Shaping an antibody Fv against a DUF3813 family protein

The starting design is an antibody Fv that sits over a short loop and the neighbouring helices of its target, a DUF3813 family protein from Bacillaceae.

Target sequence: MSNQLLQEARTAVELAEQMTQHAVTPEEMQAAQIQVEKARNNLLSAFANSTTAQKEQLEEIQQSLNQIDNEYQ

Starting design: VH: EVQLVESGGGLVQPGGSLRLSCAASGFNVKYSLMHWVRQAPGKGLEWVAYIKLRGNLKDYADSVKGRFTISADTSKNTAYLQMNSLRAEDTAVYYCARFVYLPTDNQLELKSYWGQGTLVTVSS VL: DIQMTQSPSSLSASVGDRVTITCRASQDINNFLAWYQQKPGKAPKLLIYSASTLQSGVPSRFSGSGSGTDFTLTISSLQPEDFATYYCQQGYSAPLTFGQGTKVEIK

A model of the two together, with the target as the first chain:
Amino acid sequence: MSNQLLQEARTAVELAEQMTQHAVTPEEMQAAQIQVEKARNNLLSAFANSTTAQKEQLEEIQQSLNQIDNEYQ
Amino acid sequence: EVQLVESGGGLVQPGGSLRLSCAASGFNVKYSLMHWVRQAPGKGLEWVAYIKLRGNLKDYADSVKGRFTISADTSKNTAYLQMNSLRAEDTAVYYCARFVYLPTDNQLELKSYWGQGTLVTVSS
Amino acid sequence: DIQMTQSPSSLSASVGDRVTITCRASQDINNFLAWYQQKPGKAPKLLIYSASTLQSGVPSRFSGSGSGTDFTLTISSLQPEDFATYYCQQGYSAPLTFGQGTKVEIK
Repeated sequence: MSNQLLQEARTAVELAEQMTQHAVTPEEMQAAQIQVEKARNNLLSAFANSTTAQKEQLEEIQQSLNQIDNEYQ
Repeated sequence: EVQLVESGGGLVQPGGSLRLSCAASGFNVKYSLMHWVRQAPGKGLEWVAYIKLRGNLKDYADSVKGRFTISADTSKNTAYLQMNSLRAEDTAVYYCARFVYLPTDNQLELKSYWGQGTLVTVSS
Repeated sequence: DIQMTQSPSSLSASVGDRVTITCRASQDINNFLAWYQQKPGKAPKLLIYSASTLQSGVPSRFSGSGSGTDFTLTISSLQPEDFATYYCQQGYSAPLTFGQGTKVEIK
């Protein structure tokens, strides 16, 4: 259960990175930002249900998501 | 505050070259999608090119492909348009622009930032 | 490439008139349609994005409608500062093409 949430968060953040990297139209940009918000929610859920060992991996995933957010600032 | 300032326009003969600059402030060109849009005197807007350094993405309008090259220098926070083999129909005001979706509480808001333009005149 | 066709190319109107400008896309662009206003010597200004969403700070007399291929910009009661050229732009696929423009002139 908690390992599944970790993998879902990882997959969601990886998809958000890919979509953000390749977005060049308003349509693509909007889709990418929607995926970023989805990834943020998945990551919050994974943290809430994580073990101590999983928290280190989740922090690395969080850093990847934070990098995407910083690009919009 | 976001600002875009174009420079490098001027008078040039057909077949000549010019390099336009778009100096950016208030955001990082490294992470942005930057565009060039031109407008011939008395005519409408025509998209010319974009660059997105993240992802190594560039593309050009068919009318300039092979003659124009878009680039960017992150250390100067500046985008460039190298224009070669210039023709009379390239005469226009050239704008640089940035389009970005920014999140708000409930939705994404599109922001559009434009420079004031630089005039390129191609005439013998 | 997606072609954007505006109609009319120009129009004359009086202050207080209702003005309607149309934009047709050569293929379905969903709602990824923006409207810009441009005054002489100035850069374009975004009025409406996503076909009908009004940009912050734009007067409520401006509205947009449509989806798919047919889109409309409406100015409900034309004001002196609205005499300008209006452009649509599709945001569905690159290249991000503009319509040819509609010039709104004082009658």

Every structure and every change in binding here comes from prediction, not measurement. Numbering runs sequentially along each chain rather than by an antibody scheme. Binder residues are marked VH or VL, and the rest are the target's.

VH Leu33, VH Tyr50 and VH Leu57 surround Val24 in the target's loop, while VH Lys52 hydrogen-bonds to the backbone of Thr20 and Ala23. The following helix presents Pro26, Glu27, Met29 and Gln30 to CDR-H3 and the light chain. On another stretch of helix, Glu71 lies against VH Tyr31 and forms a salt bridge with VH Arg54. Each candidate is made from the running best, initially this design, and compared with it.

1. VH Tyr50Arg with VH Arg54Leu is expected to hurt badly. The pair takes an aromatic ring away from Val24 and removes the charge that pairs with Glu71. No reliable pose emerges, so either loss could be responsible.

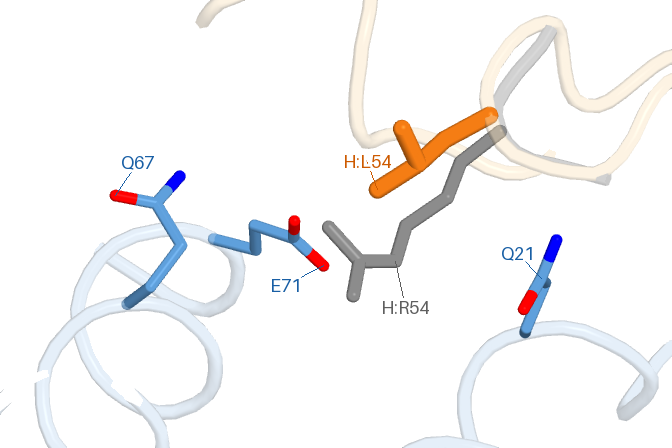
VH Arg54Leu is overlaid on the earlier pose near Gln21, Gln67 and Glu71, with the old side chain gray, the new one orange and target residues blue. Throughout, dashed lines are the polar contacts of just the one model drawn; only those that persist from model to model count as bonds in the text.

2. VH Leu33Ile with VL Leu96Phe performs about the same in silico and is not kept. The isoleucine holds Val24 and reaches Met29, while the phenylalanine keeps Thr25 and trades Pro26 for Val24. Light-chain contacts with Glu27 and Gln30 are lost, perhaps offsetting any gain.

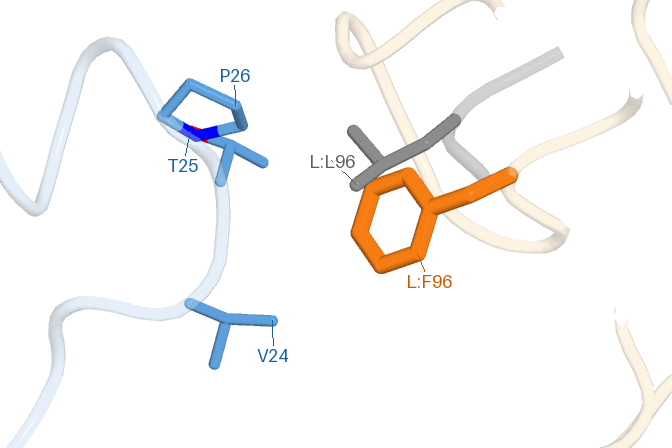
VL Leu96Phe is shown with Val24, Thr25 and Pro26.

3. VL Gly91His with VL Tyr92Arg underperforms in silico. The histidine keeps the backbone hydrogen bond to Glu27 and leans on Pro26, and the arginine turns simple contact with Glu27 into a salt bridge. However, VL Phe32 leaves Pro26 and Gln30, possibly crowded out by a ring where glycine had no side chain.

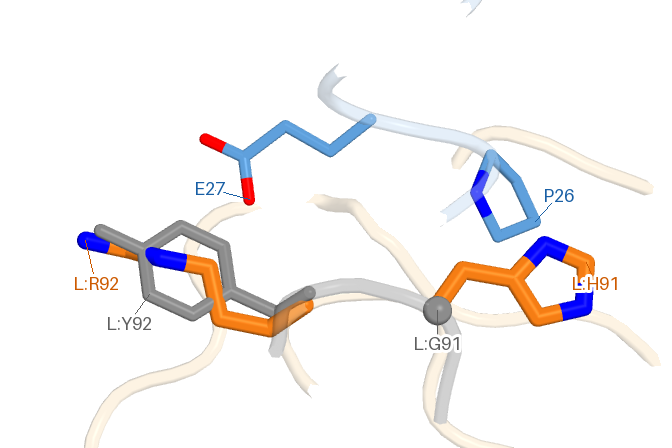
VL Gly91His and VL Tyr92Arg are shown with Pro26 and Glu27.

4. VH Tyr101Leu with VL Gly91Arg underperforms severely in silico. The tyrosine had covered Pro26, Met29 and Gln30, and the glycine had bonded to Glu27 backbone to backbone. Lost aromatic surface and added bulk are both plausible causes, but the complex is too uncertain to say.

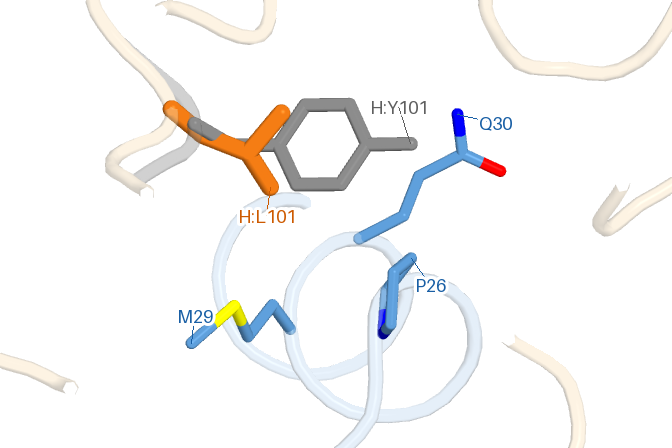
VH Tyr101Leu is overlaid on the earlier pose beside Pro26, Met29 and Gln30.

5. VL Asn30Lys with VL Tyr92Arg is expected to help, and becomes the running best. The asparagine had no lasting contact and the tyrosine merely rested against Glu27; now both replacements form salt bridges with it. VH Arg54 also meets Gln21. Positive charge around this carboxylate seems useful, although neither mutation is tested alone. The arginine's presence here makes the histidine the likelier problem in candidate 3.

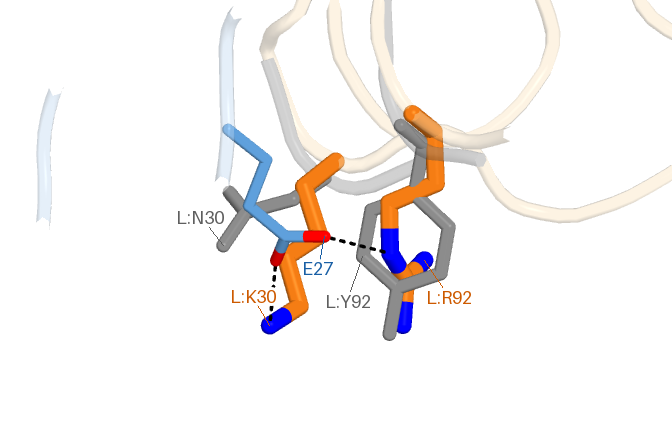
VL Tyr92Arg and VL Asn30Lys are shown with Glu27.

6. VH Val100Glu outperforms the running best in silico and is carried forward. The valine only grazed Met29 and Glu71, and the glutamate makes no persistent contact, but the pose shifts. VH Pro103 settles against Met29 and Tyr72, and VH Leu108 against Pro26, while CDR-H1 and CDR-H2 give up some contacts with Gln67, Asn70 and Glu71. The benefit is probably indirect, through a better-seated CDR-H3.

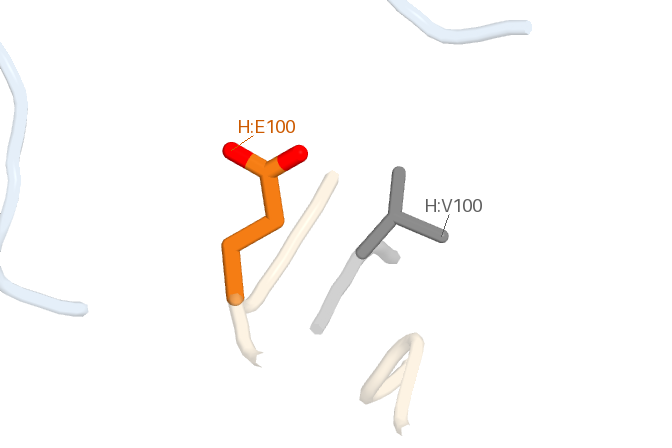
VH Val100Glu is shown with the old binder laid onto the new pose.

7. VH Tyr31Trp is expected to hurt substantially. Either ring lies against Glu71, but with tryptophan VH Pro103 leaves Met29 and Tyr72, and VH Arg98 loses a hydrogen bond to the Gln73 backbone. The larger ring may disturb the seating of CDR-H3 more than new contacts elsewhere can repay.

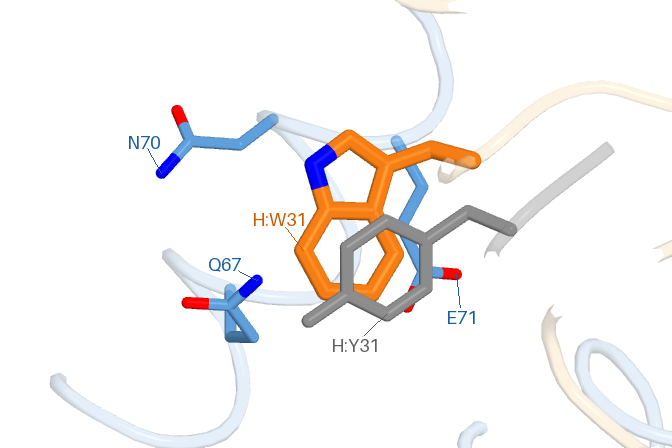
VH Tyr31Trp is shown with Gln67, Asn70 and Glu71.

8. VH Leu33Arg with the reversion VL Arg92Tyr underperforms by a wide margin in silico. Where leucine simply touched Val24, arginine also reaches Met29, bonds to the backbone of Thr20 and Ala23, and pairs with Glu71. Yet VH Lys52 loses its bond to Ala23, VH Pro103 leaves Met29 and Gln33, and the reversion forfeits a salt bridge to Glu27. Burying a charge beside Val24 may add to those costs.

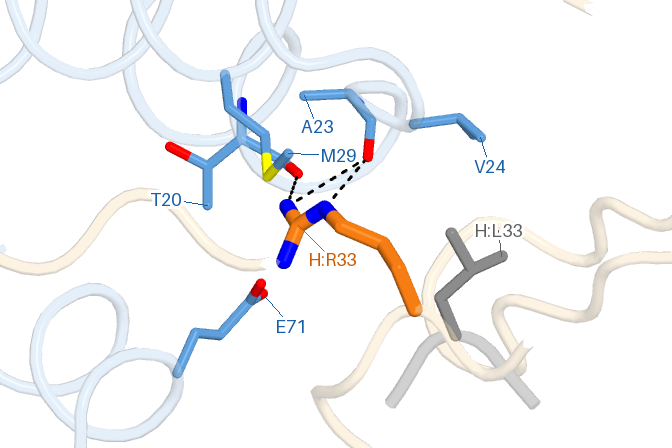
VH Leu33Arg is shown with Thr20, Ala23, Val24, Met29 and Glu71.

9. VL Gly91Asn with VL Pro95Thr outperforms in silico, and both join the running best. The asparagine only brushes Pro26, as the glycine did, and neither proline nor threonine engages the target steadily. VH Lys52 and VL Ala94 close in on Val24, while VL Lys30 loses its packing with Glu27 but keeps the salt bridge. CDR-L3 may have adjusted its shape, since direct contacts do not explain the gain.

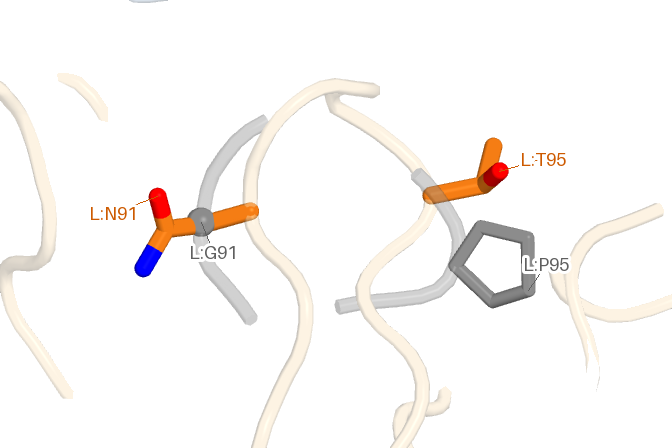
VL Gly91Asn and VL Pro95Thr are shown with no target residue close enough to draw.

10. VH Tyr101Val with VL Ala94Pro is expected to hurt greatly. The valine touches Met29 instead of covering Pro26, and the proline adds Thr25 to the alanine's contact with Val24. VH Leu102 comes off Tyr72 and VH Pro103 off Met29. A short, branched side chain may support CDR-H3 poorly, though the proline could share the blame.

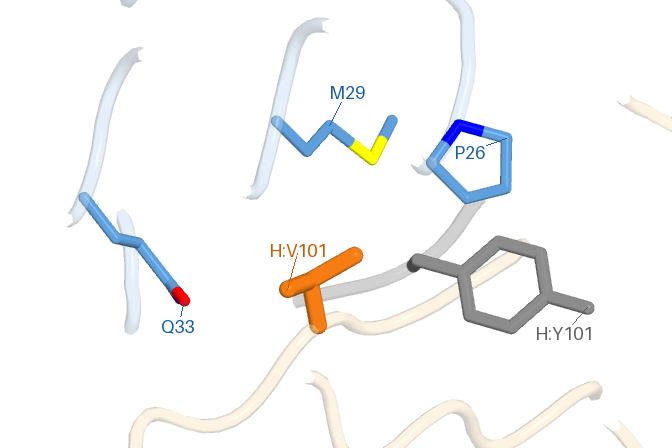
VH Tyr101Val is shown with Pro26, Met29 and Gln33.

11. VH Tyr31Trp with VH Leu33Lys underperforms heavily in silico. Tryptophan touches Gln67 and Glu71 but lacks the tyrosine's hydrogen bond to Gln67, and lysine exchanges nonpolar contact with Val24 for a bond to its backbone. VH Pro103 again leaves Met29. The tryptophan was already costly alone, so the lysine's share is unclear.

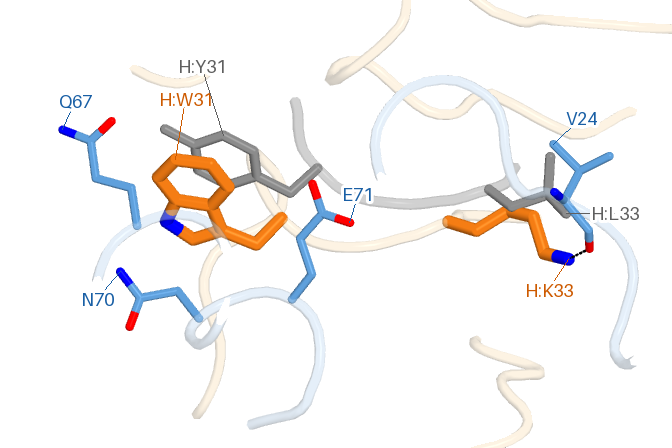
VH Tyr31Trp and VH Leu33Lys are shown with Val24, Gln67, Asn70 and Glu71.

12. VH Leu57Gln with VL Phe32Lys is expected to hurt severely. The leucine had rested on His22 and the phenylalanine on Pro26 and Glu27, and their polar replacements yield no trustworthy pose. Another positive charge near Glu27 apparently cannot make up for the lost nonpolar surface.

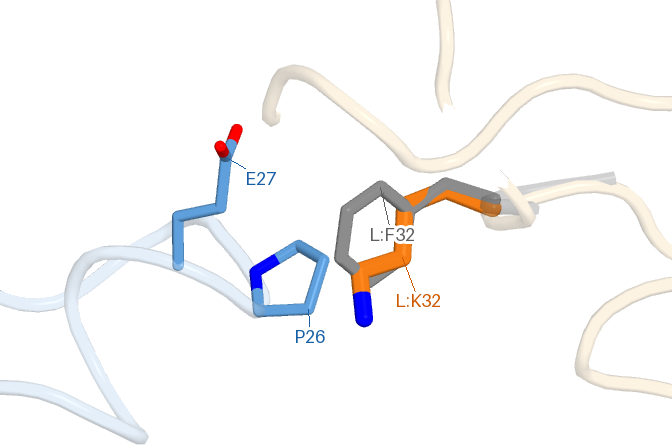
VL Phe32Lys is overlaid on the earlier pose beside Pro26 and Glu27.

13. VH Tyr101His is expected to make little difference, and the tyrosine stays. Histidine covers Pro26 just as tyrosine does. Together with the leucine and valine candidates, this suggests that a flat ring against the proline is what counts, although both of those carried a second mutation.

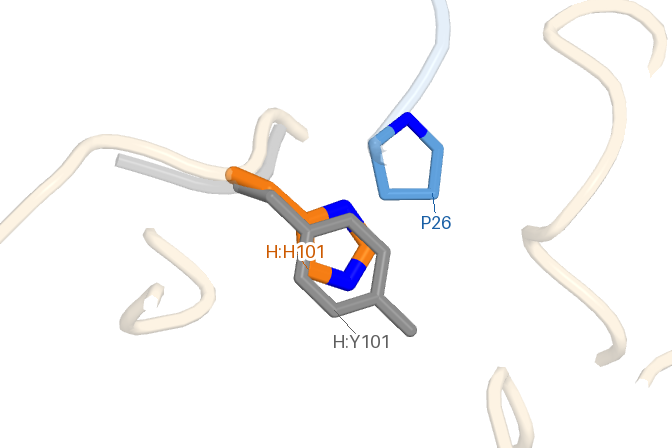
VH Tyr101His is shown with Pro26.

14. VH Leu57Tyr underperforms in silico. The tyrosine keeps contact with His22, adds a hydrogen bond to it and reaches Val24, but VH Tyr50 loses Val24 and VH Lys52 loses Gln21. The larger side chain seems to gain its contacts at its neighbours' expense.

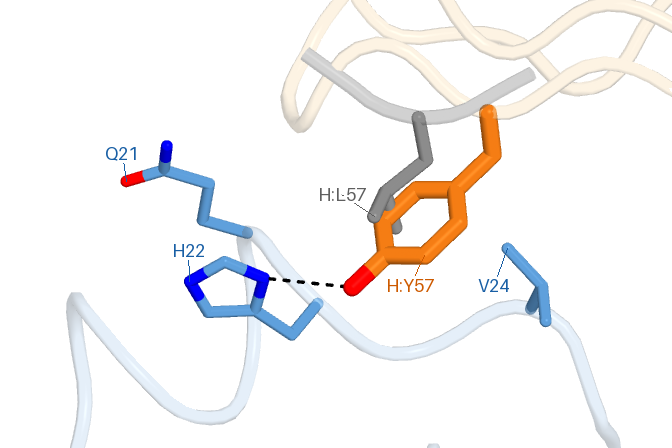
VH Leu57Tyr is shown with Gln21, His22 and Val24.

15. VH Pro103Gln with VL Arg92Leu is expected to hurt. Glutamine hydrogen-bonds to Gln30 and Gln33 but abandons the proline's packing against Met29 and Tyr72, while leucine only skims Glu27 and cannot pair with its charge. Either loss may matter, and a new salt bridge from VH Arg54 to Glu17 does not rescue the candidate.

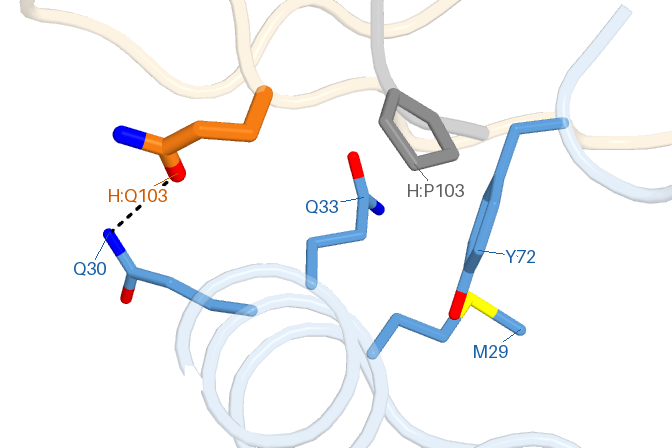
VH Pro103Gln is shown with Met29, Gln30, Gln33 and Tyr72.

16. VL Ala94Ile comes out about level in silico and is not adopted. Isoleucine touches Val24 as alanine did, while VH Lys52 loses its contact there, so the extra bulk appears to bring no net benefit.

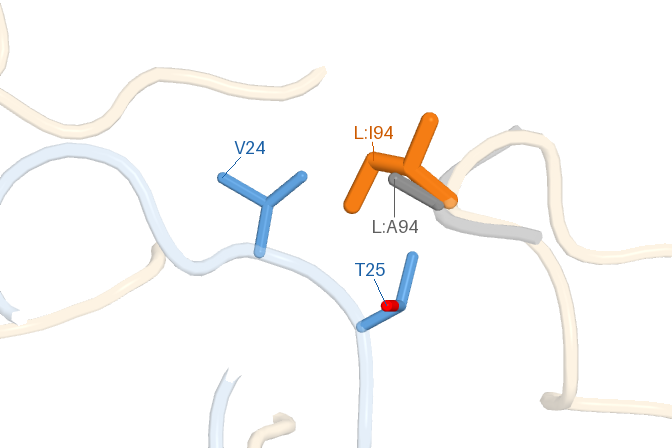
VL Ala94Ile is shown with Val24 and Thr25.

The best design overall is candidate 9, which far outperforms the start in silico and has a confidently predicted interface. It carries VH Val100Glu, VL Asn30Lys, VL Gly91Asn, VL Tyr92Arg and VL Pro95Thr.

Final design: VH: EVQLVESGGGLVQPGGSLRLSCAASGFNVKYSLMHWVRQAPGKGLEWVAYIKLRGNLKDYADSVKGRFTISADTSKNTAYLQMNSLRAEDTAVYYCARFEYLPTDNQLELKSYWGQGTLVTVSS VL: DIQMTQSPSSLSASVGDRVTITCRASQDIKNFLAWYQQKPGKAPKLLIYSASTLQSGVPSRFSGSGSGTDFTLTISSLQPEDFATYYCQQNRSATLTFGQGTKVEIK

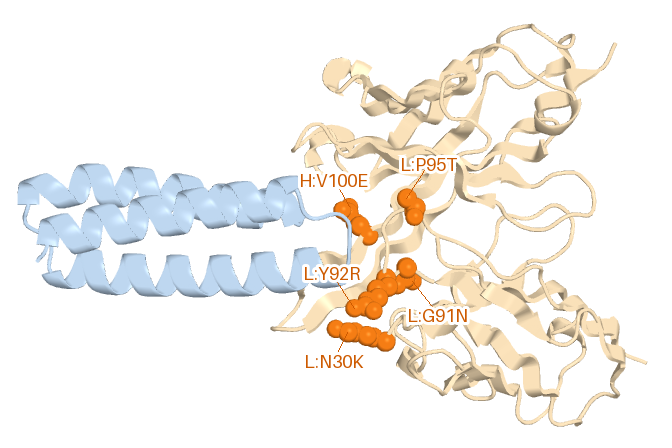
The final complex is shown with the target pale blue, the binder pale orange and the side chains that differ from the start as orange spheres.

The predictions favor a binder that surrounds Val24 and Pro26 with nonpolar surface and meets the nearby acids with positive charge. Val24 is served by VH Leu33, VH Tyr50 and VL Ala94, with VH Leu57 against His22 and VH Lys52 bonding to the adjacent backbone. Pro26 appears to suit flat rings at VH 101 and VL 32. VL Lys30 and VL Arg92 pair with Glu27, and VH Arg54 pairs with Glu71 alongside VH Tyr31. In CDR-H3, VH Leu102, VH Pro103 and VH Leu108 cover the patch around Met29 and Tyr72, and mutations just off the interface can improve the fit.

The predictions disfavor tryptophan at VH 31 and tyrosine at VH 57. On the weaker evidence of paired mutations, they also argue against positive charge at VH 33, VH 50 or VL 32, large side chains at VL 91, and giving up the salt bridges. Above all, they give little reward to a new hydrogen bond that comes at the price of existing packing.